Residue replacements at the interface between a nanobody and an ester cyclase

The target was an ester cyclase from Thermaceae. The site addressed by the binder, a nanobody of 116 residues, spanned both helices and loops and mixed aliphatic side chains with glycines and several polar residues.

Target sequence: MSEANKTIFRRFVDEVINRGDLGAVDELLAPSYHQHDPLIPGLPGGREGAKQLFALLHAGFPDLSVTLEDLVAEGERVAARSRWRGTHRGEFLGIRPTDQVIDFENLELVRIRQGQILKHWGLSRISSILQHLGSAQPT

Starting nanobody sequence: QLQLVESGGGLVQAGGSLRLSCTASGSADLMGWFRQGPGKEREFVAVIFVAGGETYYVDSVKGRFTISRDNAKNTLYLQMNSLKSEDTAVYYCAATIFPPGGKTYWGKGTRVTVSS

Co-folded model of the target and the binder:
């Protein structure tokens, strides 16, 4: 049970986030899926919001890569410490490419039932990305 | 086909203030101000997320600039205080509609010149 739930979360990271396979959202996220902590304010909370999020991220950061640093599971819960990296090589939220590297950690918790993710919480916010894009030049 | 019209640019002495305005012909999910200084690429200045009102600034303007929006008038503002010569640029209003249909629209810009 717990190992199967870890596998579902790894597939989500690998297929949806790292590979940009938005079709996998419909397989891996439940119809009732809800994001409690949206990375980008104003996106819908369900599956469609998840597709919109990763479409935006991949357009701005075509090399977006998430590494799972820690992964623990108990019952329906999977918790992860993840490392997010990418290079700002596409337009993102109106910001022309800066070639800045984004590099930040997230702490995430999901609830999984019947092989699908129902709920997601995370600590990262859009500020984790925008800070890298707005940094002052060295003197 | 969202239209954006900026106003409020001008000549101001260092340490002075200006307020920029941008009137939008419709709704967007994200609005912001960008600027392009002489010989530089266009850079992010400030954004506001319309749904929640959350704001973010480039470090060089934090504490000096304030982005705000009048929802009833579809008007975006940038209050610029403690202006420096480095703030000299053409300032552009931008509005982004999130996917599906995801598109960023740009105004023609308003010129700000900060003299020492």
């Amino acid at each position: 049970m717990s190992e199967a739930n870890k596998t579902i979360f790894r597939r989500f990271v690998d297929e949806v986030i790292n590979r940009g396979d938005l079709g996998a959202v419909d397989e891996l996220l439940a119809p009732s899926y809800h994001q409690h902590d949206p990375l980008i304010p104003g996106l819908p909370g369900g599956r469609e919001g998840a597709k919109q999020l990763f479409a935006l991220l991949h357009a701005g950061f075509p090399d977006l890569s998430v590494t799972l640093e820690d992964l623990v599971a108990e019952g329906e819960r999977v918790a992860a410490r993840s490392r997010w990296r990418g290079t700002h090589r596409g337009e993102f939220l109106g910001i022309r490419p800066t070639d800045q590297v984004i590099d930040f950690e997230n702490l995430e918790l999901v609830r999984i039932r019947q092989g699908q993710i129902l709920k997601h919480w995370g600590l990262s916010r859009i500020s984790s990305i925008l800070q890298h894009l707005g940094s002052a030049q060295p003197t | 086909q969202l239209q954006l019209v900026e106003s409020g640019g001008g000549l101001v002495q260092a340490g002075g203030s200006l307020r920029l305005s941008c009137t939008a012909s419709g709704s967007a999910d994200l609005m912001g101000w960008f600027r392009q200084g002489p010989g530089k690429e266009r850079e992010f200045v400030a954004v506001i997320f319309v749904a929640g009102g959350e704001t973010y600034y480039v470090d060089s303007v934090k504490g000096r600039f304030t982005i705000s929006r009048d929802n009833a008038k579809n008007t975006l503002y940038l209050q610029m205080n403690s202006l420096k010569s480095e703030d000299t640029a053409v300032y552009y209003c931008a509005a982004t509609i999130f996917p599906p249909g995801g598109k960023t629209y740009w105004g023609k810009g308003t010129r700000v010149t900060v003299s020492s």

All structures and outcomes described here reflect how a predictive model saw the interface, and none was measured in a laboratory. Residues are numbered sequentially along each chain, without an antibody numbering scheme.

In the starting complex, binder residues Leu30, Phe34, Phe44, Thr104 and Trp106 met the target loop running from Glu91 to Arg96. Binder Phe49, Tyr56, Val58 and Asp59 lay along the target's Ile126 to Gly134 stretch, while Phe98 and Pro99, in the third complementarity-determining region (CDR3), reached target Ile40, Leu43, Gln52 and Leu56. Each mutant was made from the best design up to that point, called the working design, and compared with it.

The CDR3 replacement Pro99Ser left the predicted stability about unchanged and was not kept. Proline had rested against target Gln52 and Leu56, with a hydrogen bond from its backbone to Gln52, whereas serine only grazed Gln52. A new salt bridge between binder Glu41 and target Arg96 may have offset the loss.

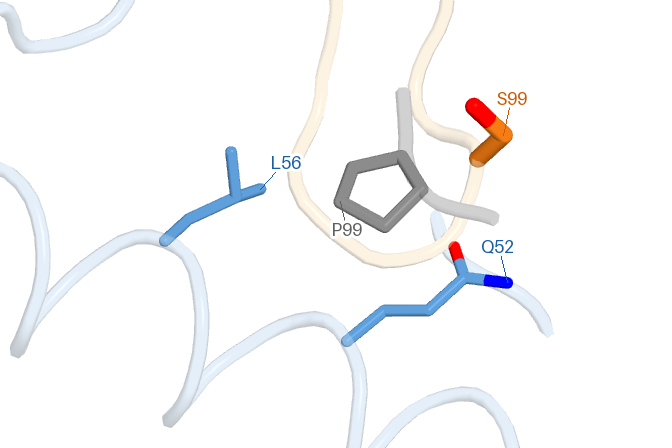
Pro99Ser beside target Gln52 and Leu56, with the old side chain in gray, the new one in orange and target residues in blue. Each close-up shows one of several predicted models, with close polar atoms joined by dashes; a bond that most other predictions lack is treated as absent in the text.

Tyr56Gln, at the edge of CDR2, weakened the modelled interaction. The tyrosine had covered target Ile126, Ser127 and Leu130, and the mutant could not be placed reliably. A flexible amide was probably a poor substitute for a broad ring on this largely nonpolar helical surface.

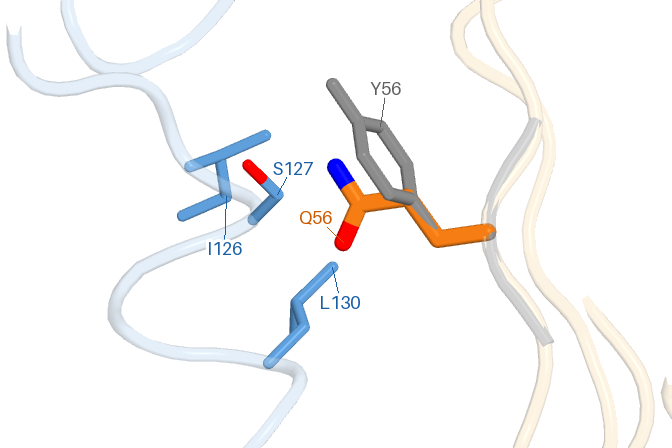
Tyr56Gln overlaid on the earlier pose, with target Ile126, Ser127 and Leu130.

Thr96Ile, early in CDR3, was predicted to stabilize the complex and entered the working design. Threonine had scarcely reached target Leu93 and Gly94, but isoleucine settled against both, plausibly because its larger, nonpolar side chain suited the leucine. Elsewhere, binder Phe98 gained contact with target Leu56 and binder Pro100 with target Gln52. The salt bridge from binder Glu41 also appeared, while binder Trp106 left target Gly94.

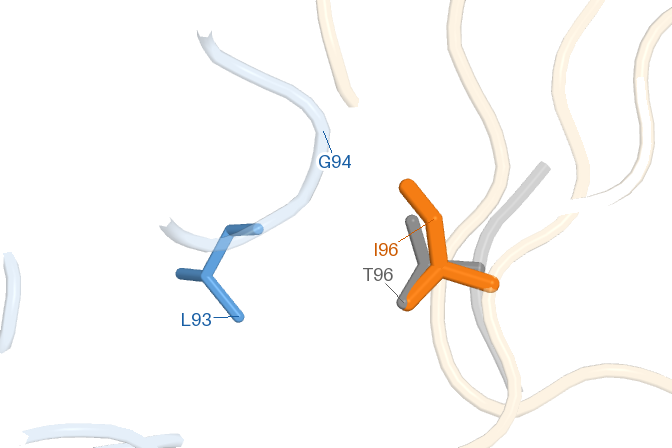
Thr96Ile beside target Leu93 and Gly94.

Pro99Asp scored far below this new working design. Proline had supplied the backbone hydrogen bond to target Gln52 and contact with Leu56, and no dependable arrangement emerged with aspartate. Since serine had been tolerated, the cost may have come from placing a charge near the leucine.

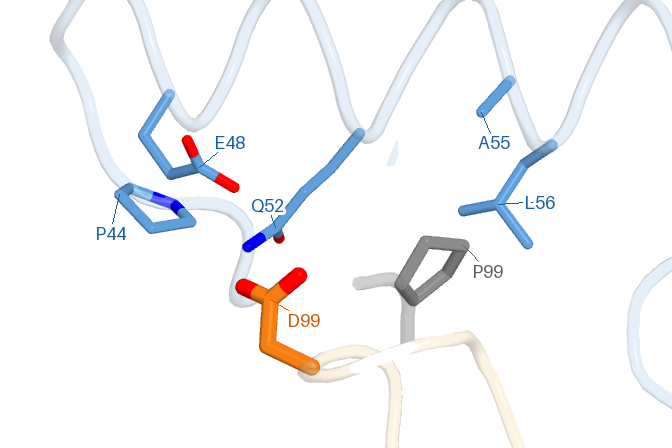
Pro99Asp overlaid on the earlier pose, with target Glu48, Gln52 and Leu56 among the residues drawn.

With Pro99Val, the modelled interaction also became much weaker, and the binder's position was uncertain. Nonpolar character alone therefore could not replace proline beside target Gln52 and Leu56. Valine branches close to the backbone and may have disfavored the loop's shape.

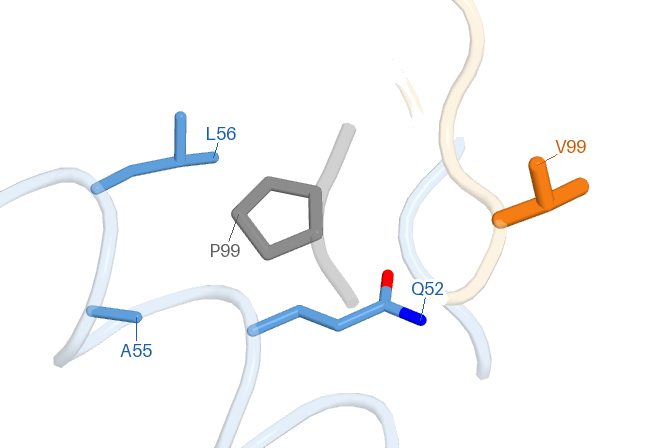
Pro99Val overlaid on the earlier pose, with target Gln52, Ala55 and Leu56.

Leu30Val, in CDR1, scored above the working design and was carried forward. Leucine had pressed against target Leu93, which the shorter valine merely brushed, and binder Phe98 lost its contact with Leu93 too. These losses did not explain the gain.

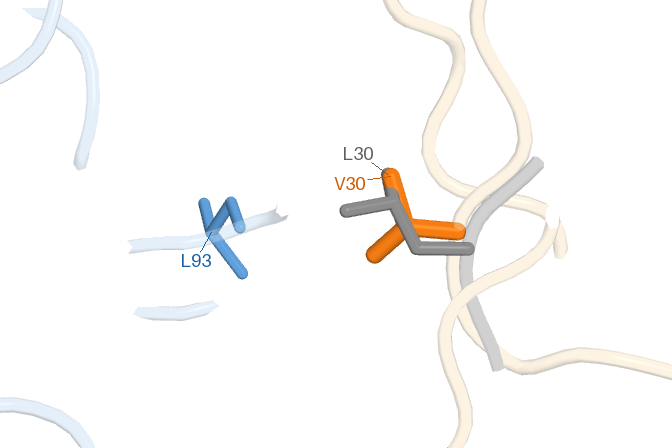
Leu30Val beside target Leu93.

Pro99Asp, repeated with Val30 present, was again predicted to destabilize the complex greatly. Aspartate made only marginal contact with target Gln52, retaining neither proline's backbone hydrogen bond nor its contact with target Leu56. Its charge apparently found no compensating partner.

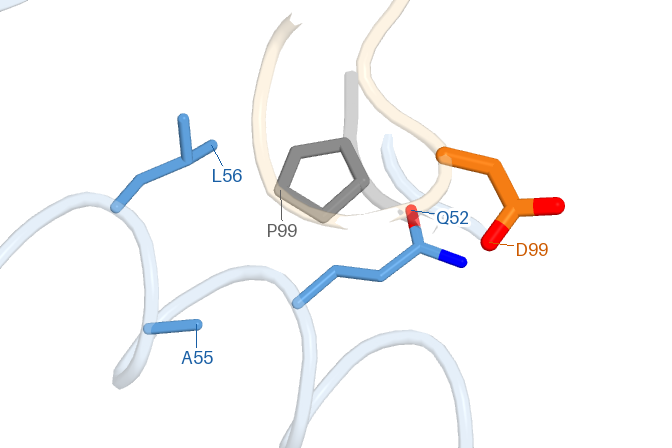
Pro99Asp beside target Gln52, Ala55 and Leu56.

Phe98Lys, in CDR3, sharply weakened the modelled interaction. The ring had nestled among target Ile40, Gly42, Leu43 and Leu56, whereas the lysine mutant had no well-defined placement. This hydrophobic patch probably offered a charged amine nothing in exchange for the water it would shed.

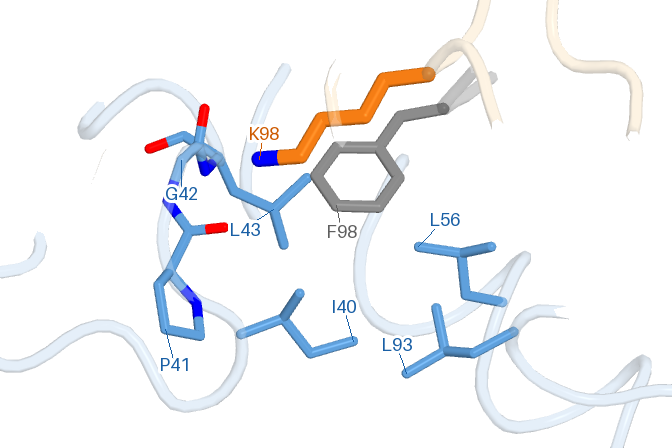
Phe98Lys overlaid on the earlier pose, with target residues including Ile40, Gly42, Leu43 and Leu56.

Pro100Ser, further along CDR3, scored about level with the working design and was set aside. Proline's contact with target Gln52 disappeared, and neighboring Pro99 lost its hydrogen bond to Gln52 and its contact with target Leu56. Binder Thr104 gained contact with target Gly94, perhaps balancing these losses.

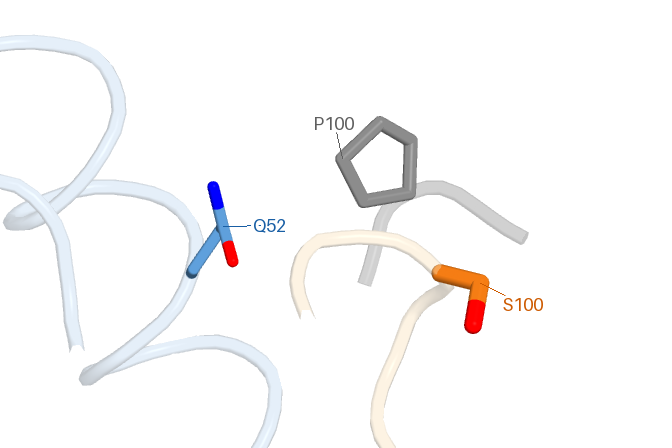
Pro100Ser beside target Gln52.

For Val30Phe, the prediction was a large destabilization. Valine had sat just within reach of target Leu93, and with phenylalanine the binding geometry became unreliable. The order of valine, then leucine, then phenylalanine suggested that room at this CDR1 position was limited.

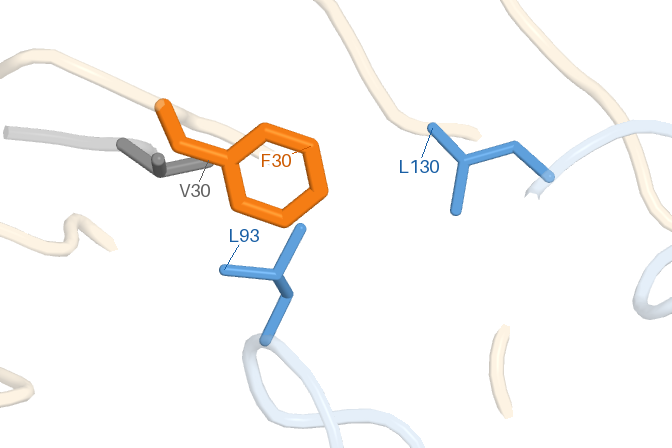
Val30Phe beside target Leu93 and Leu130.

Phe98Tyr strengthened the modelled interaction and joined Ile96 and Val30 in the working design. Tyrosine preserved the ring's contacts with target Ile40, Gly42, Leu43 and Leu56 and added a hydrogen bond to the backbone of target Pro41. Its hydroxyl probably secured the ring at the polar rim of the patch. Binder Arg42 also no longer lay near the like-charged target Arg96, which may have helped, although binder Phe49 lost a contact with target Ile40.

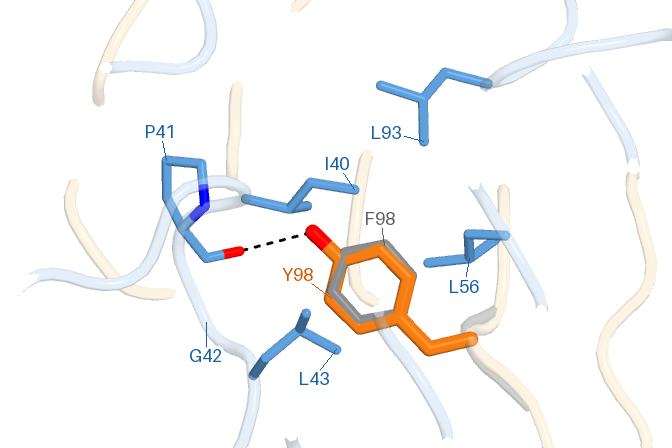
Phe98Tyr among target Ile40, Pro41, Gly42, Leu43, Leu56 and Leu93.

Asp29Asn, in CDR1, made no appreciable difference to the prediction and was not retained. Aspartate had no consistent partner on the target, and asparagine only skimmed target Gly42, so the charge at this peripheral position seemed to matter little.

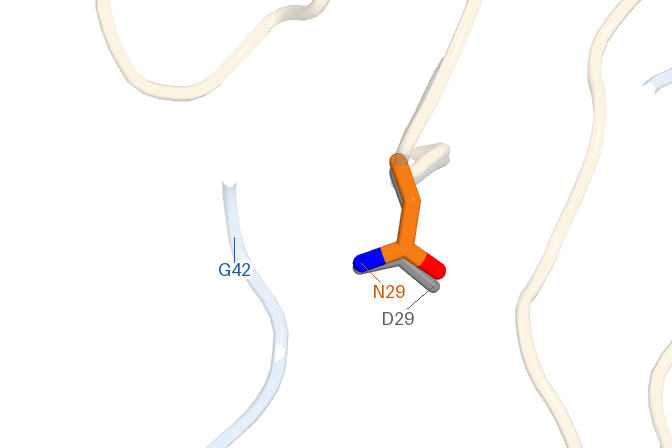
Asp29Asn beside target Gly42.

The CDR2 mutant Glu54Gln scored on a par with the working design, which kept its glutamate. Glutamine lay more closely against target Pro41 than glutamate had, but this added contact brought no evident benefit.

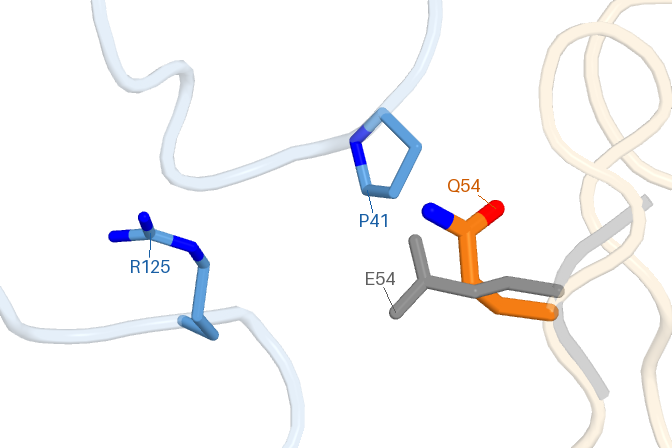
Glu54Gln beside target Pro41 and Arg125.

Tyr56Pro was predicted to destabilize the complex. Proline kept the contact with target Leu130 but gave up Ile126 and Ser127. The backbone hydrogen bond between binder Asp59 and target Gly134 was also lost, and binder Arg42 again approached target Arg96. Besides covering less of the helix, proline may have distorted the strand leading to Asp59.

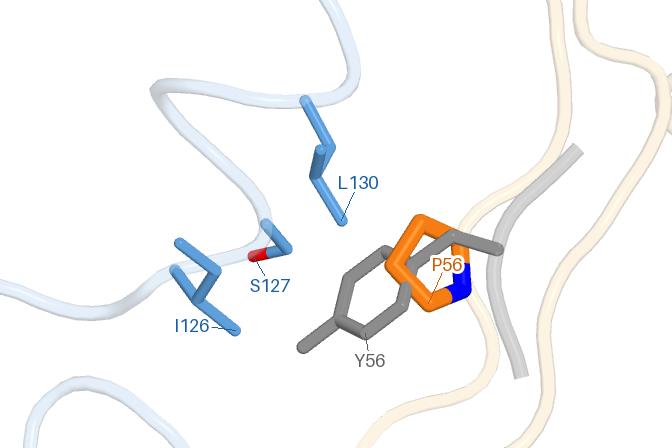
Tyr56Pro beside target Ile126, Ser127 and Leu130.

Pro100Ser, now made alongside Tyr98, scored above the working design and was adopted. As before, serine gave up the contact with target Gln52, binder Pro99 lost its hydrogen bond and its contact with target Leu56, and binder Thr104 met target Gly94. This time, binder Tyr98 also gained contact with target Leu93. The two backgrounds differed only at position 98, suggesting that a more flexible loop helped once tyrosine was present.

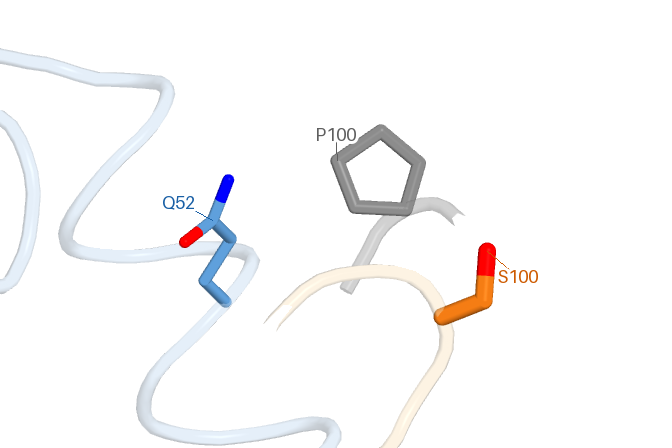
Pro100Ser shown with target Gln52.

Ile96Phe made the modelled interaction far weaker. Phenylalanine kept isoleucine's contact with target Leu93 and additionally reached target Leu56, so the contacts alone did not account for the result. One possibility was that the ring crowded a space shared with binder Tyr98, which touched both leucines.

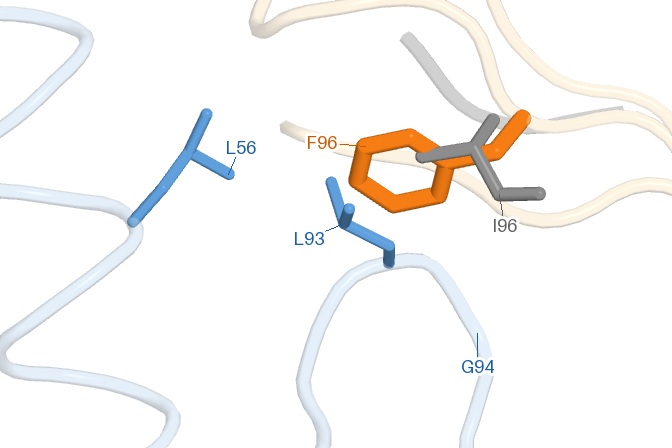
Ile96Phe beside target Leu56, Leu93 and Gly94.

Pro99Thr scored below the working design. Threonine made only glancing contact with target Gln52, against which proline had rested, and binder Tyr98 parted from target Leu93. Like valine, threonine branches next to the backbone and may have shifted the loop.

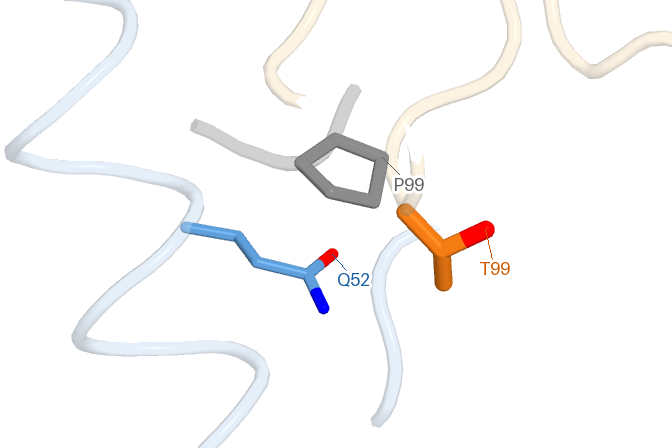
Pro99Thr beside target Gln52.

Phe49Val, in CDR2, was predicted to destabilize the complex severely. Phenylalanine had bridged target Pro41, Leu93, Ile126 and Leu130, and the valine mutant found no convincing orientation. The smaller side chain, though hydrophobic, probably could not span these separate segments of the target.

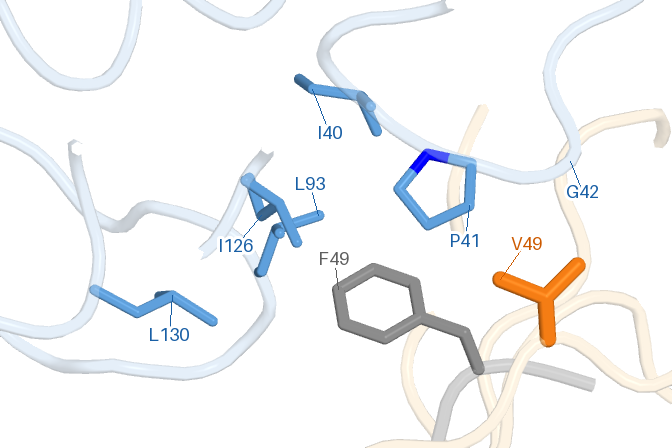
Phe49Val overlaid on the earlier pose, with target residues including Pro41, Leu93, Ile126 and Leu130.

The best design overall was Leu30Val/Thr96Ile/Phe98Tyr/Pro100Ser. It scored far above the starting nanobody, and its interface was predicted with confidence.

Final sequence: QLQLVESGGGLVQAGGSLRLSCTASGSADVMGWFRQGPGKEREFVAVIFVAGGETYYVDSVKGRFTISRDNAKNTLYLQMNSLKSEDTAVYYCAAIIYPSGGKTYWGKGTRVTVSS

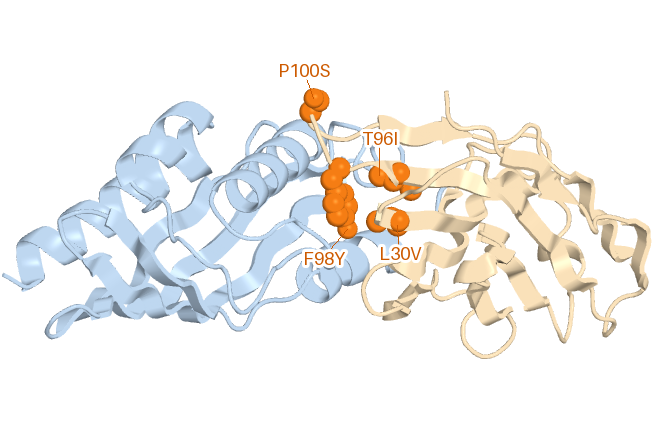
The final complex, with the target in pale blue, the binder in pale orange and side chains that differ from the start as orange spheres.

Taken together, the predictions favored a mainly hydrophobic interface carried by aromatic binder residues. Phe49 bridged separate target segments, Tyr56 covered the helix at target Ile126 and Leu130, and Tyr98 occupied the patch around target Ile40 and Leu43 while bonding to the Pro41 backbone. Binder Phe34 and Phe44 against target Ile95, and the hydrogen bonds from binder Asp59 to target Gly134 and binder Thr104 to target Glu91, were also part of the final interface, although no replacement tested them.

Near target Leu93, the predictions favored aliphatic side chains of moderate size, with valine at binder position 30 and isoleucine at 96. Nothing tried surpassed proline at 99, serine at 100 helped only alongside Tyr98, and removing the charge at 29 or 54 changed little. The choices to avoid, by the same predictions, were phenylalanine at 30 or 96, lysine at 98, aspartate or a beta-branched residue at 99, and loss of the aromatic ring at 49 or 56.